User: The YcfA family protein from Bacteroidales has a site where oily side chains sit among charged and polar ones. How can a minibinder cover the former while finding partners for the latter?

Target sequence: MYNRSNITTFAVLKLNKRSMKVVKVSKIIHDLEKAGWRMDRMRGSHREYVHPTKKGTVTVNGKKSDDVCGFLLKSIERQSGMKF

Starting binder: MSEEEKRREEMLKKLKALAKELLENFEEIEEMEELKSEEAKEKAKQMVWETNKNEFINILKEGLSPEEFEKKKKIIENADVEEAKKIFEDILKQ

Predicted structure:
């Protein structure tokens, strides 16, 4: 029979430190394209998106399999006006 | 206030907001337990800068003359994380 109180306490502390939202680059690209954003430029893993009716650009850096941290996601959400 | 002065003032307001956010992101990265080496922290800061660099350039384009813009664009395009941090700090002093 496992010691539930010790495991639960440790798991809560670990989850709290990892509560930051993580989204795959591939999901971001999919959602951007679905919303009408189109890739204007790509250099390696650096992708720039433009939209026919919206000002500015959206920068998505990283391989499709990469995760995006909360602050990187916040940057993309600000640039796109979208939530992921 | 002239049209040029309005554009420059709006540009500075946007640059200050972005610079403040990016400096806060760099500080948060230094505290991230998940990033177990200085190399991982530096790579994360680089990704933050690369993700926001073009937004920074786009703001400059809207507020600067073409001649000023091209000079600043070259500086920003070639800036590493430490150079970008200095640029942010200088902007926030204005």
């Amino acid at each position: 029979m496992y010691n539930r109180s010790n495991i639960t306490t440790f798991a809560v502390l670990k989850l709290n430190k990892r509560s930051m939202k993580v989204v795959k680059v591939s999901k971001i690209i999919h959602d951007l394209e679905k919303a009408g954003w189109r890739m204007d430029r790509m250099r390696g893993s650096h992708r720039e998106y433009v939209h026919p009716t919206k000002k500015g650009t959206v920068t998505v850096n990283g391989k499709k399999s990469d995760d995006v941290c909360g602050f990187l996601l916040k940057s993309i959400e600000r640039q796109s006006g979208m939530k992921f | 206030m002239s049209e040029e002065e309005k554009r420059r003032e709006e540009m500075l307001k946007k640059l200050k907001a972005l610079a403040k956010e990016l400096l806060e992101n760099f500080e948060e990265i230094e505290e991230m337990e998940e990033l177990k080496s200085e190399e991982a922290k530096e790579k994360a800061k680089q990704m933050v800068w690369e993700t926001n660099k073009n937004e920074f350039i786009n703001i400059l384009k809207e507020g600067l003359s073409p001649e000023e813009f091209e000079k600043k664009k070259k500086i920003i395009e070639n800036a590493d994380v430490e150079e970008a941090k200095k640029i942010f700090e200088d902007i926030l002093k204005q």

Model: The starting design uses two helices. Both gather around the target's Phe71, and the second also covers Leu72 and reaches polar target residues, including Glu48, Thr57, Arg78 and Gln79. All structures and binding effects here are computed, not measured. Each mutant is compared with the template, meaning the best design so far, and every change is in the binder.

User: Could tyrosine in place of Glu21 give the binder a tighter hold?

Model: No, a far looser hold is predicted. Glu21, in the first helix, rests against the target's Lys74 and forms a salt bridge with its Arg78. With tyrosine, the binder cannot be placed reliably, which suggests that this basic patch needs an acidic partner.

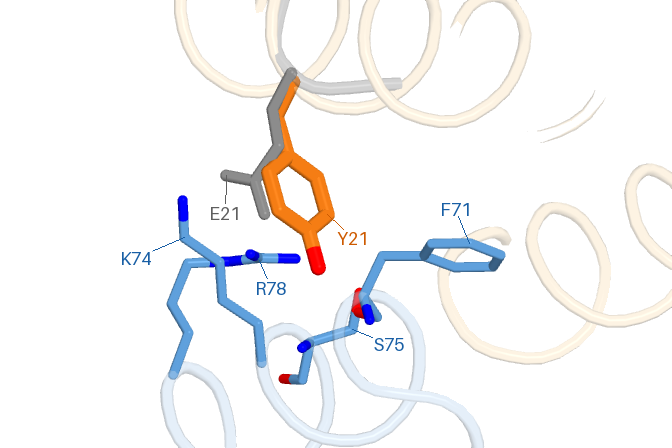
Tyrosine (orange) in place of Glu21 (gray), overlaid on the template's pose, with target Phe71, Lys74, Ser75 and Arg78 in blue. Dashes in these pictures mark polar contacts in a single prediction; a bond that most other predictions lack is treated as absent in the text.

User: Is threonine in place of Glu55 harmful or helpful to the complex?

Model: Very harmful, by prediction. From the second helix, Glu55 lies against the target's Arg78 and Gln79, making a salt bridge to one and a hydrogen bond to the other. The mutant has no dependable pose, plausibly because threonine lacks both charge and reach.

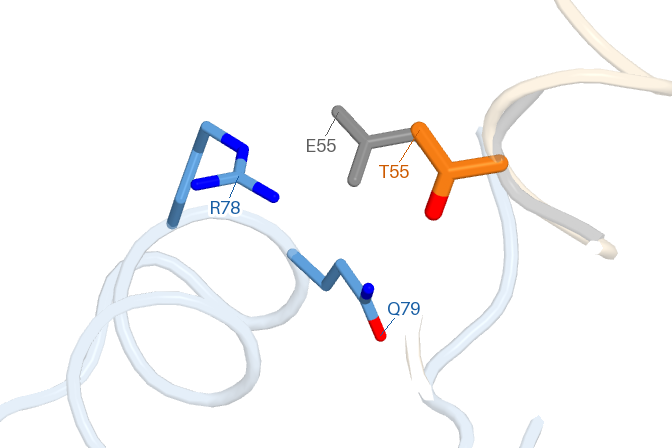
Threonine in place of Glu55, overlaid on the template's pose, with target Arg78 and Gln79.

User: Should I expect phenylalanine in place of Ile29 to leave binding intact, or alter it?

Model: Expect it to worsen. Either side chain at this first-helix position touches the target's Phe71, so the contacts do not explain the loss. The rigid ring may simply fit less comfortably.

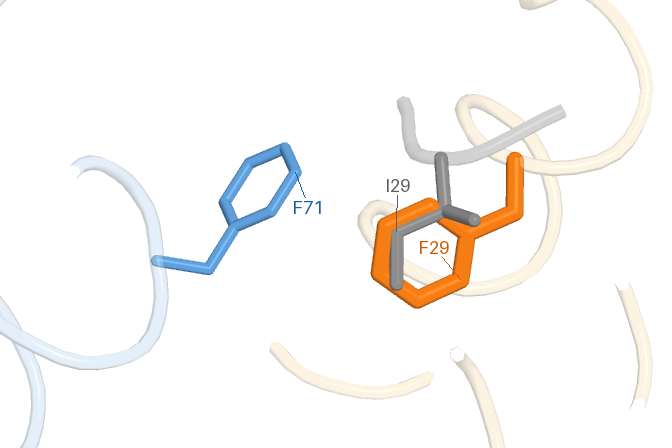
Phenylalanine in place of Ile29, with target Phe71.

User: Will the target be bound less tightly with valine in place of Glu55?

Model: Yes, far less tightly in the prediction, and no convincing pose emerges. Valine's hydrocarbon side chain can neither pair with the target's Arg78 nor hydrogen bond to its Gln79, which probably accounts for the loss.

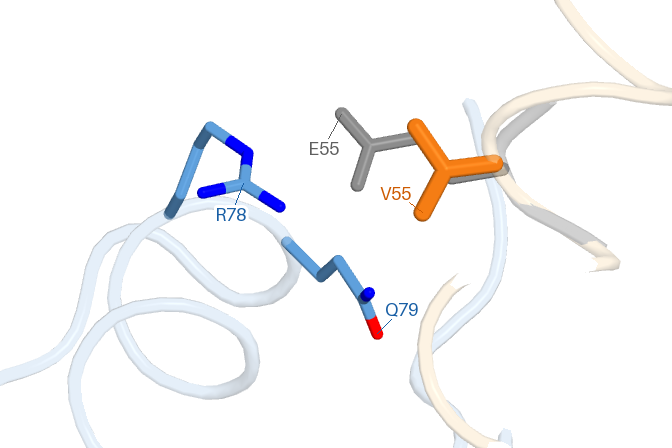
Valine in place of Glu55, overlaid on the template's pose, with target Arg78 and Gln79.

User: Claim: the mutant with arginine in place of Glu55 binds better than the template. Agree or disagree?

Model: Disagree; its predicted binding is far worse. Arginine is long, but it brings a positive charge where glutamate pairs with the target's Arg78. Repulsion may be why the binder finds no settled position.

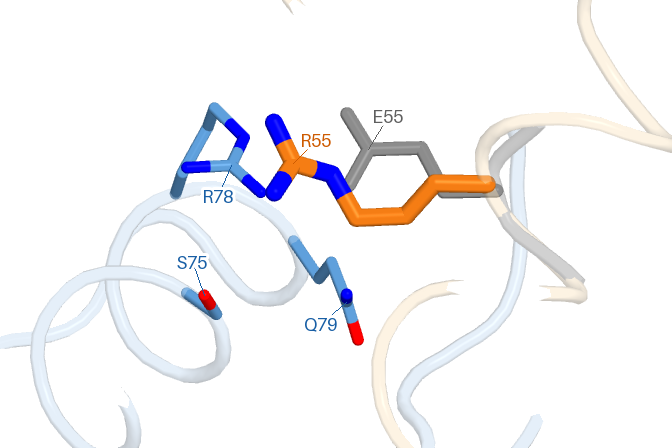
Arginine in place of Glu55, overlaid on the template's pose, with target Ser75, Arg78 and Gln79.

User: Will arginine in place of Ala44 let the binder engage the target more strongly?

Model: Yes, more strongly, as modelled. Ala44, in the second helix, has no consistent contact with the target, whereas arginine just grazes its Phe71. The longer side chain may help cover the edge of the oily patch, though so light a touch is a thin explanation. This mutant becomes the template.

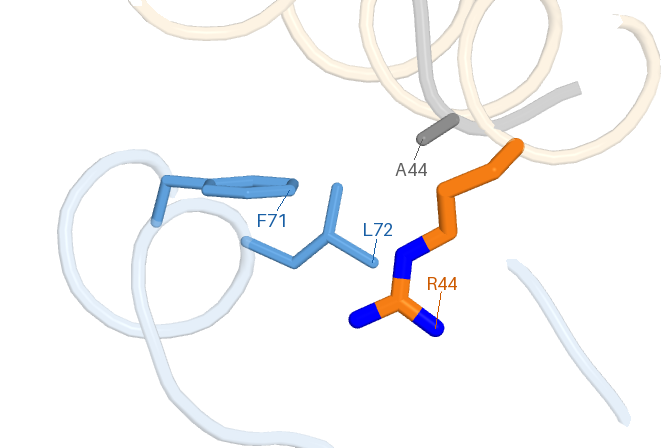
Arginine in place of Ala44, with target Phe71 and Leu72.

User: Could tryptophan in place of Val48 tighten the hold?

Model: No, the computed hold is much looser. Val48, in the second helix, nestles against the target's Phe71 and Leu72, while tryptophan keeps only Phe71. Its large ring system is probably too bulky for the space that valine fills.

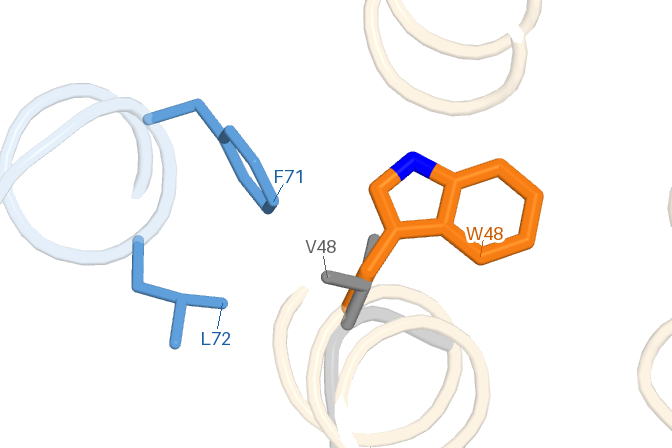
Tryptophan in place of Val48, with target Phe71 and Leu72.

User: Is valine in place of Met32 harmful or helpful?

Model: Helpful, according to the prediction. Met32, in the first helix, touches the target's Phe71 in the starting design, but has no lasting target contact in the current template. Neither does valine, so the contacts leave the gain unexplained. Val32 joins Arg44 in the template.

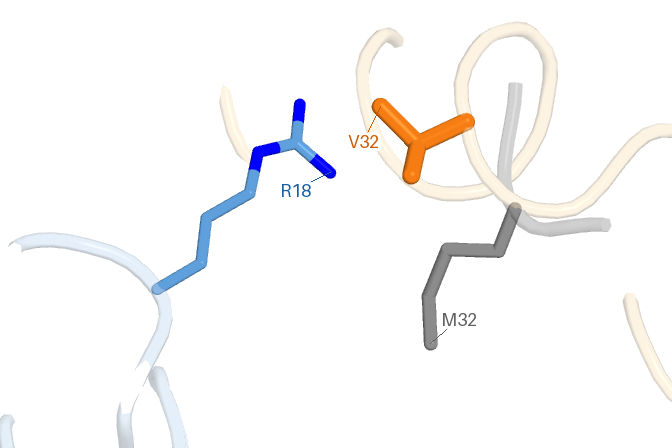
Valine in place of Met32, with the old binder overlaid on the new pose and target Arg18 drawn.

User: Should I expect tryptophan in place of Glu55 to leave binding intact?

Model: No, expect it to become far worse. Glutamate's links to the target's Arg78 and Gln79 give way to a complex with no trustworthy arrangement. A broad aromatic surface appears to be no substitute for the negative charge.

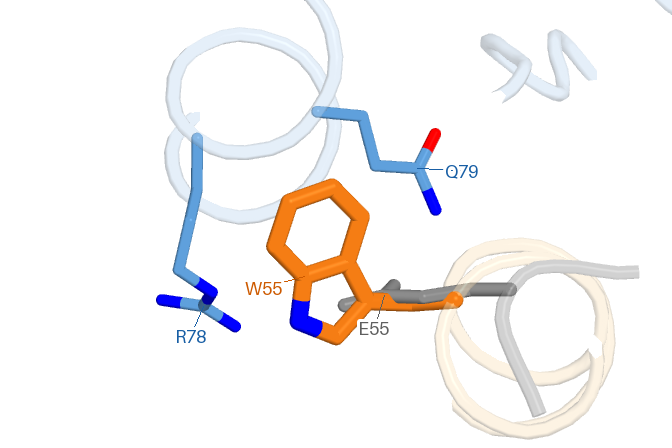
Tryptophan in place of Glu55, with target Arg78 and Gln79.

User: Will the target be held less tightly with tyrosine in place of Asn58?

Model: Yes, less tightly, as computed. Asn58, in the second helix, hydrogen bonds to Thr57 in a target loop. Tyrosine instead leans on that loop's Lys55 and Gly56, and the binder's Asn54 loses its packing against the target's Glu48. The new contacts apparently do not repay those lost.

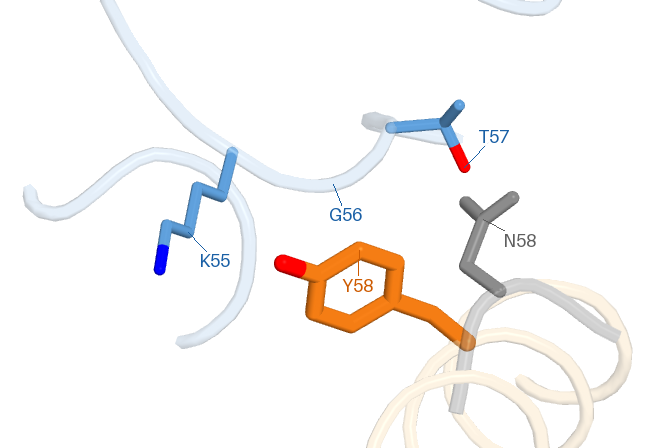
Tyrosine in place of Asn58, with target Lys55, Gly56 and Thr57.

User: Claim: asparagine in place of Glu55 makes a better binder. Do you agree?

Model: I disagree; it is predicted to bind far worse, with no reliable pose. Asparagine can form hydrogen bonds, but it is shorter than glutamate and neutral, so polarity alone seems insufficient beside the target's Arg78 and Gln79.

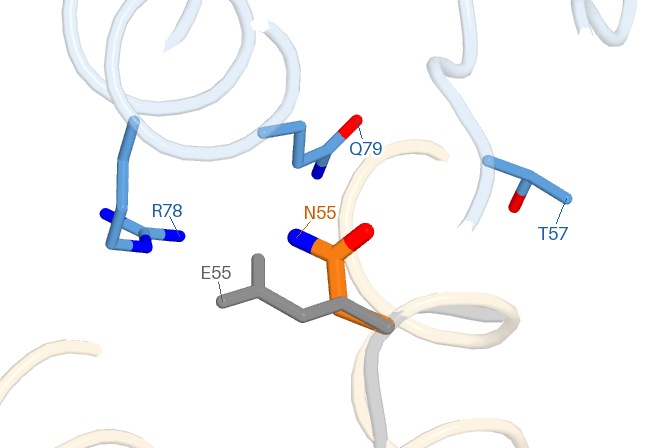
Asparagine in place of Glu55, overlaid on the template's pose, with target Thr57, Arg78 and Gln79.

User: Will glutamine in place of Glu55 let the binder engage more strongly?

Model: No, far less strongly in the prediction, and its placement is again uncertain. Glutamine nearly matches glutamate in size and shape, so this comparison points to the charge, and the salt bridge with the target's Arg78, as what matters most here.

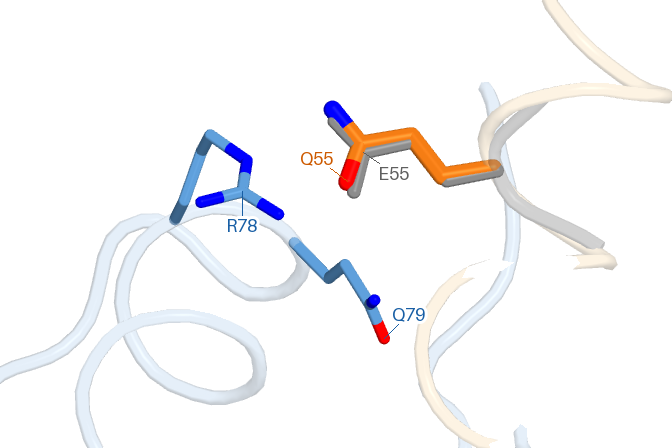
Glutamine in place of Glu55, overlaid on the template's pose, with target Arg78 and Gln79.

User: Could histidine in place of Asn54 give a tighter hold?

Model: No, the modelled hold is looser. At this second-helix position, both residues touch and hydrogen bond to Glu48 on a target strand. The contacts therefore offer no clear reason why the small amide fares better than the ring.

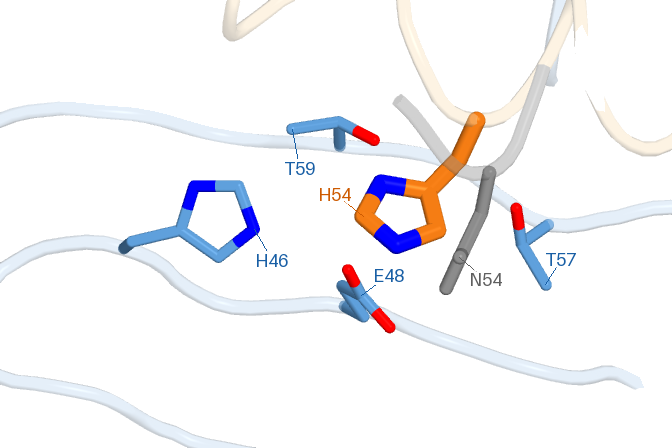
Histidine in place of Asn54, with target His46, Glu48, Thr57 and Thr59.

User: Is alanine in place of Val32 harmful or helpful to the complex?

Model: Neither; the predicted effect is roughly neutral. Neither residue keeps in contact with the target, so trimming the side chain presumably takes nothing from the interface. The template retains Val32.

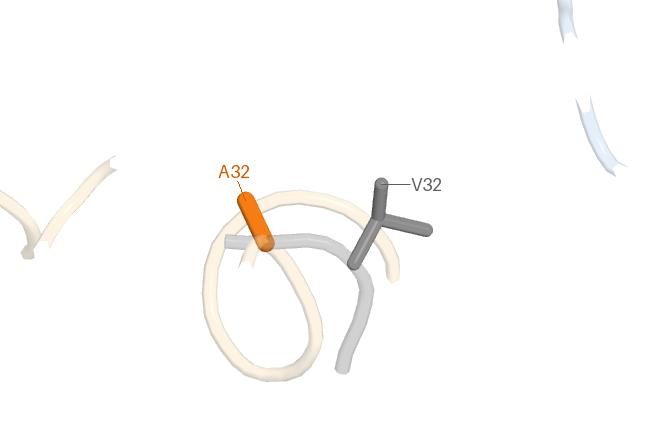
Alanine in place of Val32, with the old binder overlaid on the new pose and no target residue near enough to draw.

User: Should I expect aspartate in place of Asn25 to preserve binding, or alter it?

Model: Expect a large turn for the worse. Asn25, in the first helix, lies against the target's Phe71. Aspartate keeps that contact and even adds a salt bridge to the target's Lys74. One possibility is that stripping water from a charge beside the aromatic ring costs more than the bridge returns.

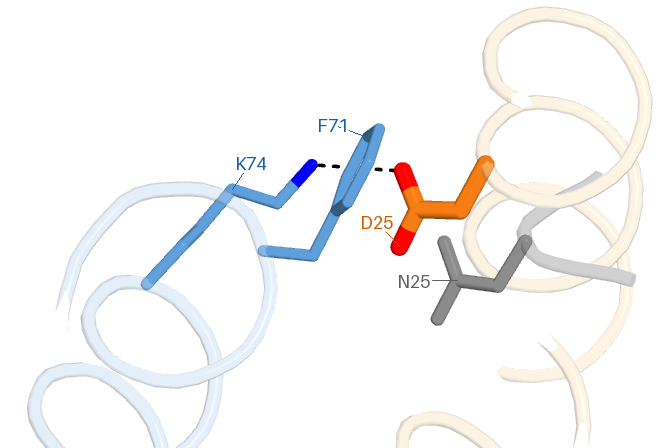
Aspartate in place of Asn25, with target Phe71 and Lys74.

User: Will the target be bound less tightly with glutamine in place of Met47?

Model: Yes, weaker binding is predicted. Met47, in the second helix, spans the target's Asn61 and Leu72, whereas glutamine meets only Leu72. Flexible, nonpolar methionine likely suits the leucine's surroundings better than an amide does.

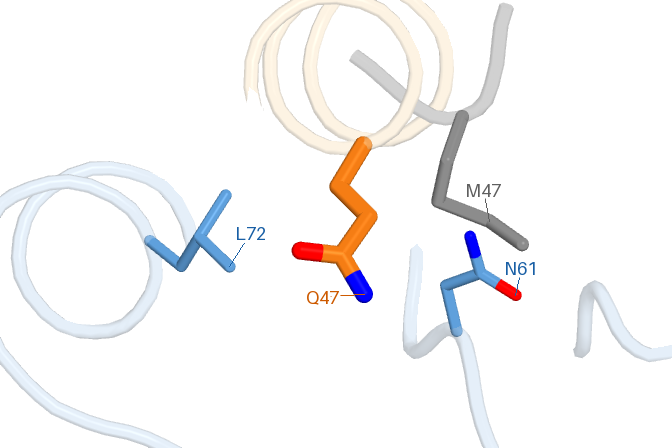
Glutamine in place of Met47, with target Asn61 and Leu72.

User: Claim: serine in place of Glu50 improves on the template. Agree or disagree?

Model: Agree, it is predicted to bind better. Glu50, in the second helix, only brushes His46, Thr59 and Asn61 on the target's strands. Serine hydrogen bonds to His46 and Asn61, perhaps because its short hydroxyl side chain fits where glutamate cannot. The target's Phe71 also gains contact with the binder's Glu21 and Leu22 while losing Ile29. Ser50 is carried into the template.

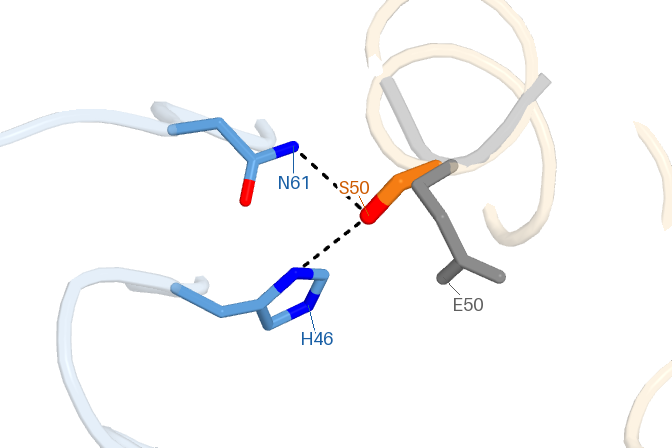
Serine in place of Glu50, with target His46 and Asn61.

User: Will aspartate in place of Glu55 let the binder engage the target more strongly?

Model: No, less strongly, as modelled. Aspartate preserves the salt bridge to the target's Arg78 and the hydrogen bond to its Gln79. However, the binder's Asn54 no longer packs against target Glu48, and its Asn58 loses the bond to target Thr57. The shorter acid may make the helix shift to reach its partners.

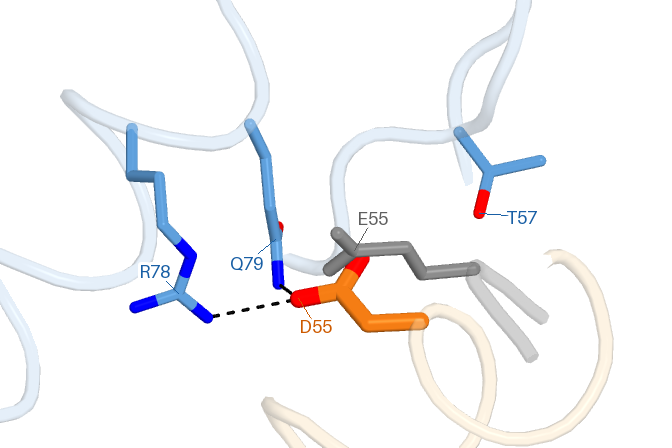
Aspartate in place of Glu55, with target Thr57, Arg78 and Gln79.

User: Could asparagine in place of Thr51 give the binder a tighter hold?

Model: No, a far looser one is predicted. At this second-helix position, both residues hydrogen bond to the target's Asn61, touch its Leu72 and make a backbone hydrogen bond with its Gln79. Elsewhere, the binder's Asn52 loses its bond to target Ser75, and target Phe71 trades the binder's Glu21 and Leu22 for Ile29. Threonine's branched shape may help seat the whole interface.

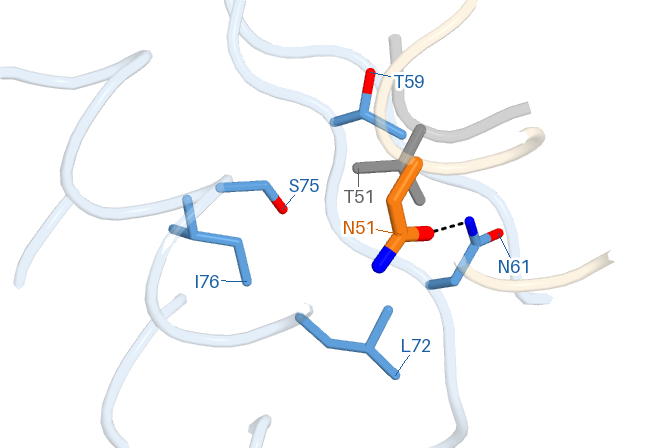
Asparagine in place of Thr51, with target Thr59, Asn61, Leu72, Ser75 and Ile76.

User: Which design comes out best overall?

Model: The one with valine in place of Met32, arginine in place of Ala44 and serine in place of Glu50. It is predicted to bind far better than the start, with a confidently modelled interface in which Arg44 rests on the target's Leu72.

Final binder: MSEEEKRREEMLKKLKALAKELLENFEEIEEVEELKSEEAKEKRKQMVWSTNKNEFINILKEGLSPEEFEKKKKIIENADVEEAKKIFEDILKQ

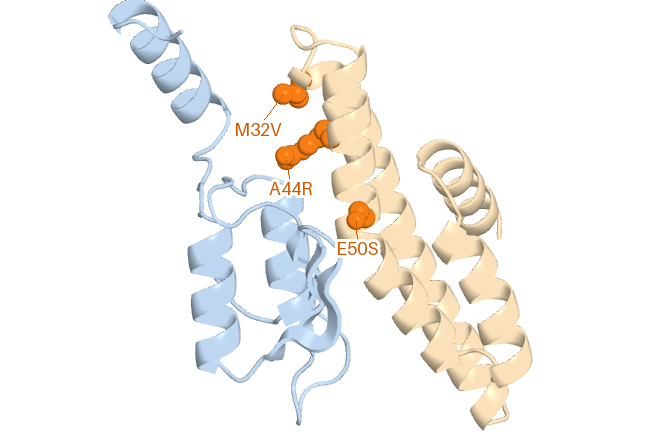
The final complex, with the target pale blue, the binder pale orange and the changed side chains as orange spheres.

User: What does this target want from a binder?

Model: The predictions favor acids facing the target's Arg78, from binder positions 21 and 55. At 55, charge seems to come first and length second: aspartate loses ground, while every neutral or positive replacement tried loses a reliable pose.

Around the target's Phe71 and Leu72, they favor the binder's nonpolar Met47 and Val48, compact Thr51 and neutral Asn25, with Arg44 alongside. Toward the target's strands and adjoining loop, they favor small hydrogen-bonding residues: Ser50, Asn54 and Asn58. Position 32 accepts valine or alanine about equally.

They argue against bulky rings at 29, 48, 54 and 58, amides at 47 and 51, and aspartate at 25, where even an added salt bridge comes with much weaker predicted binding.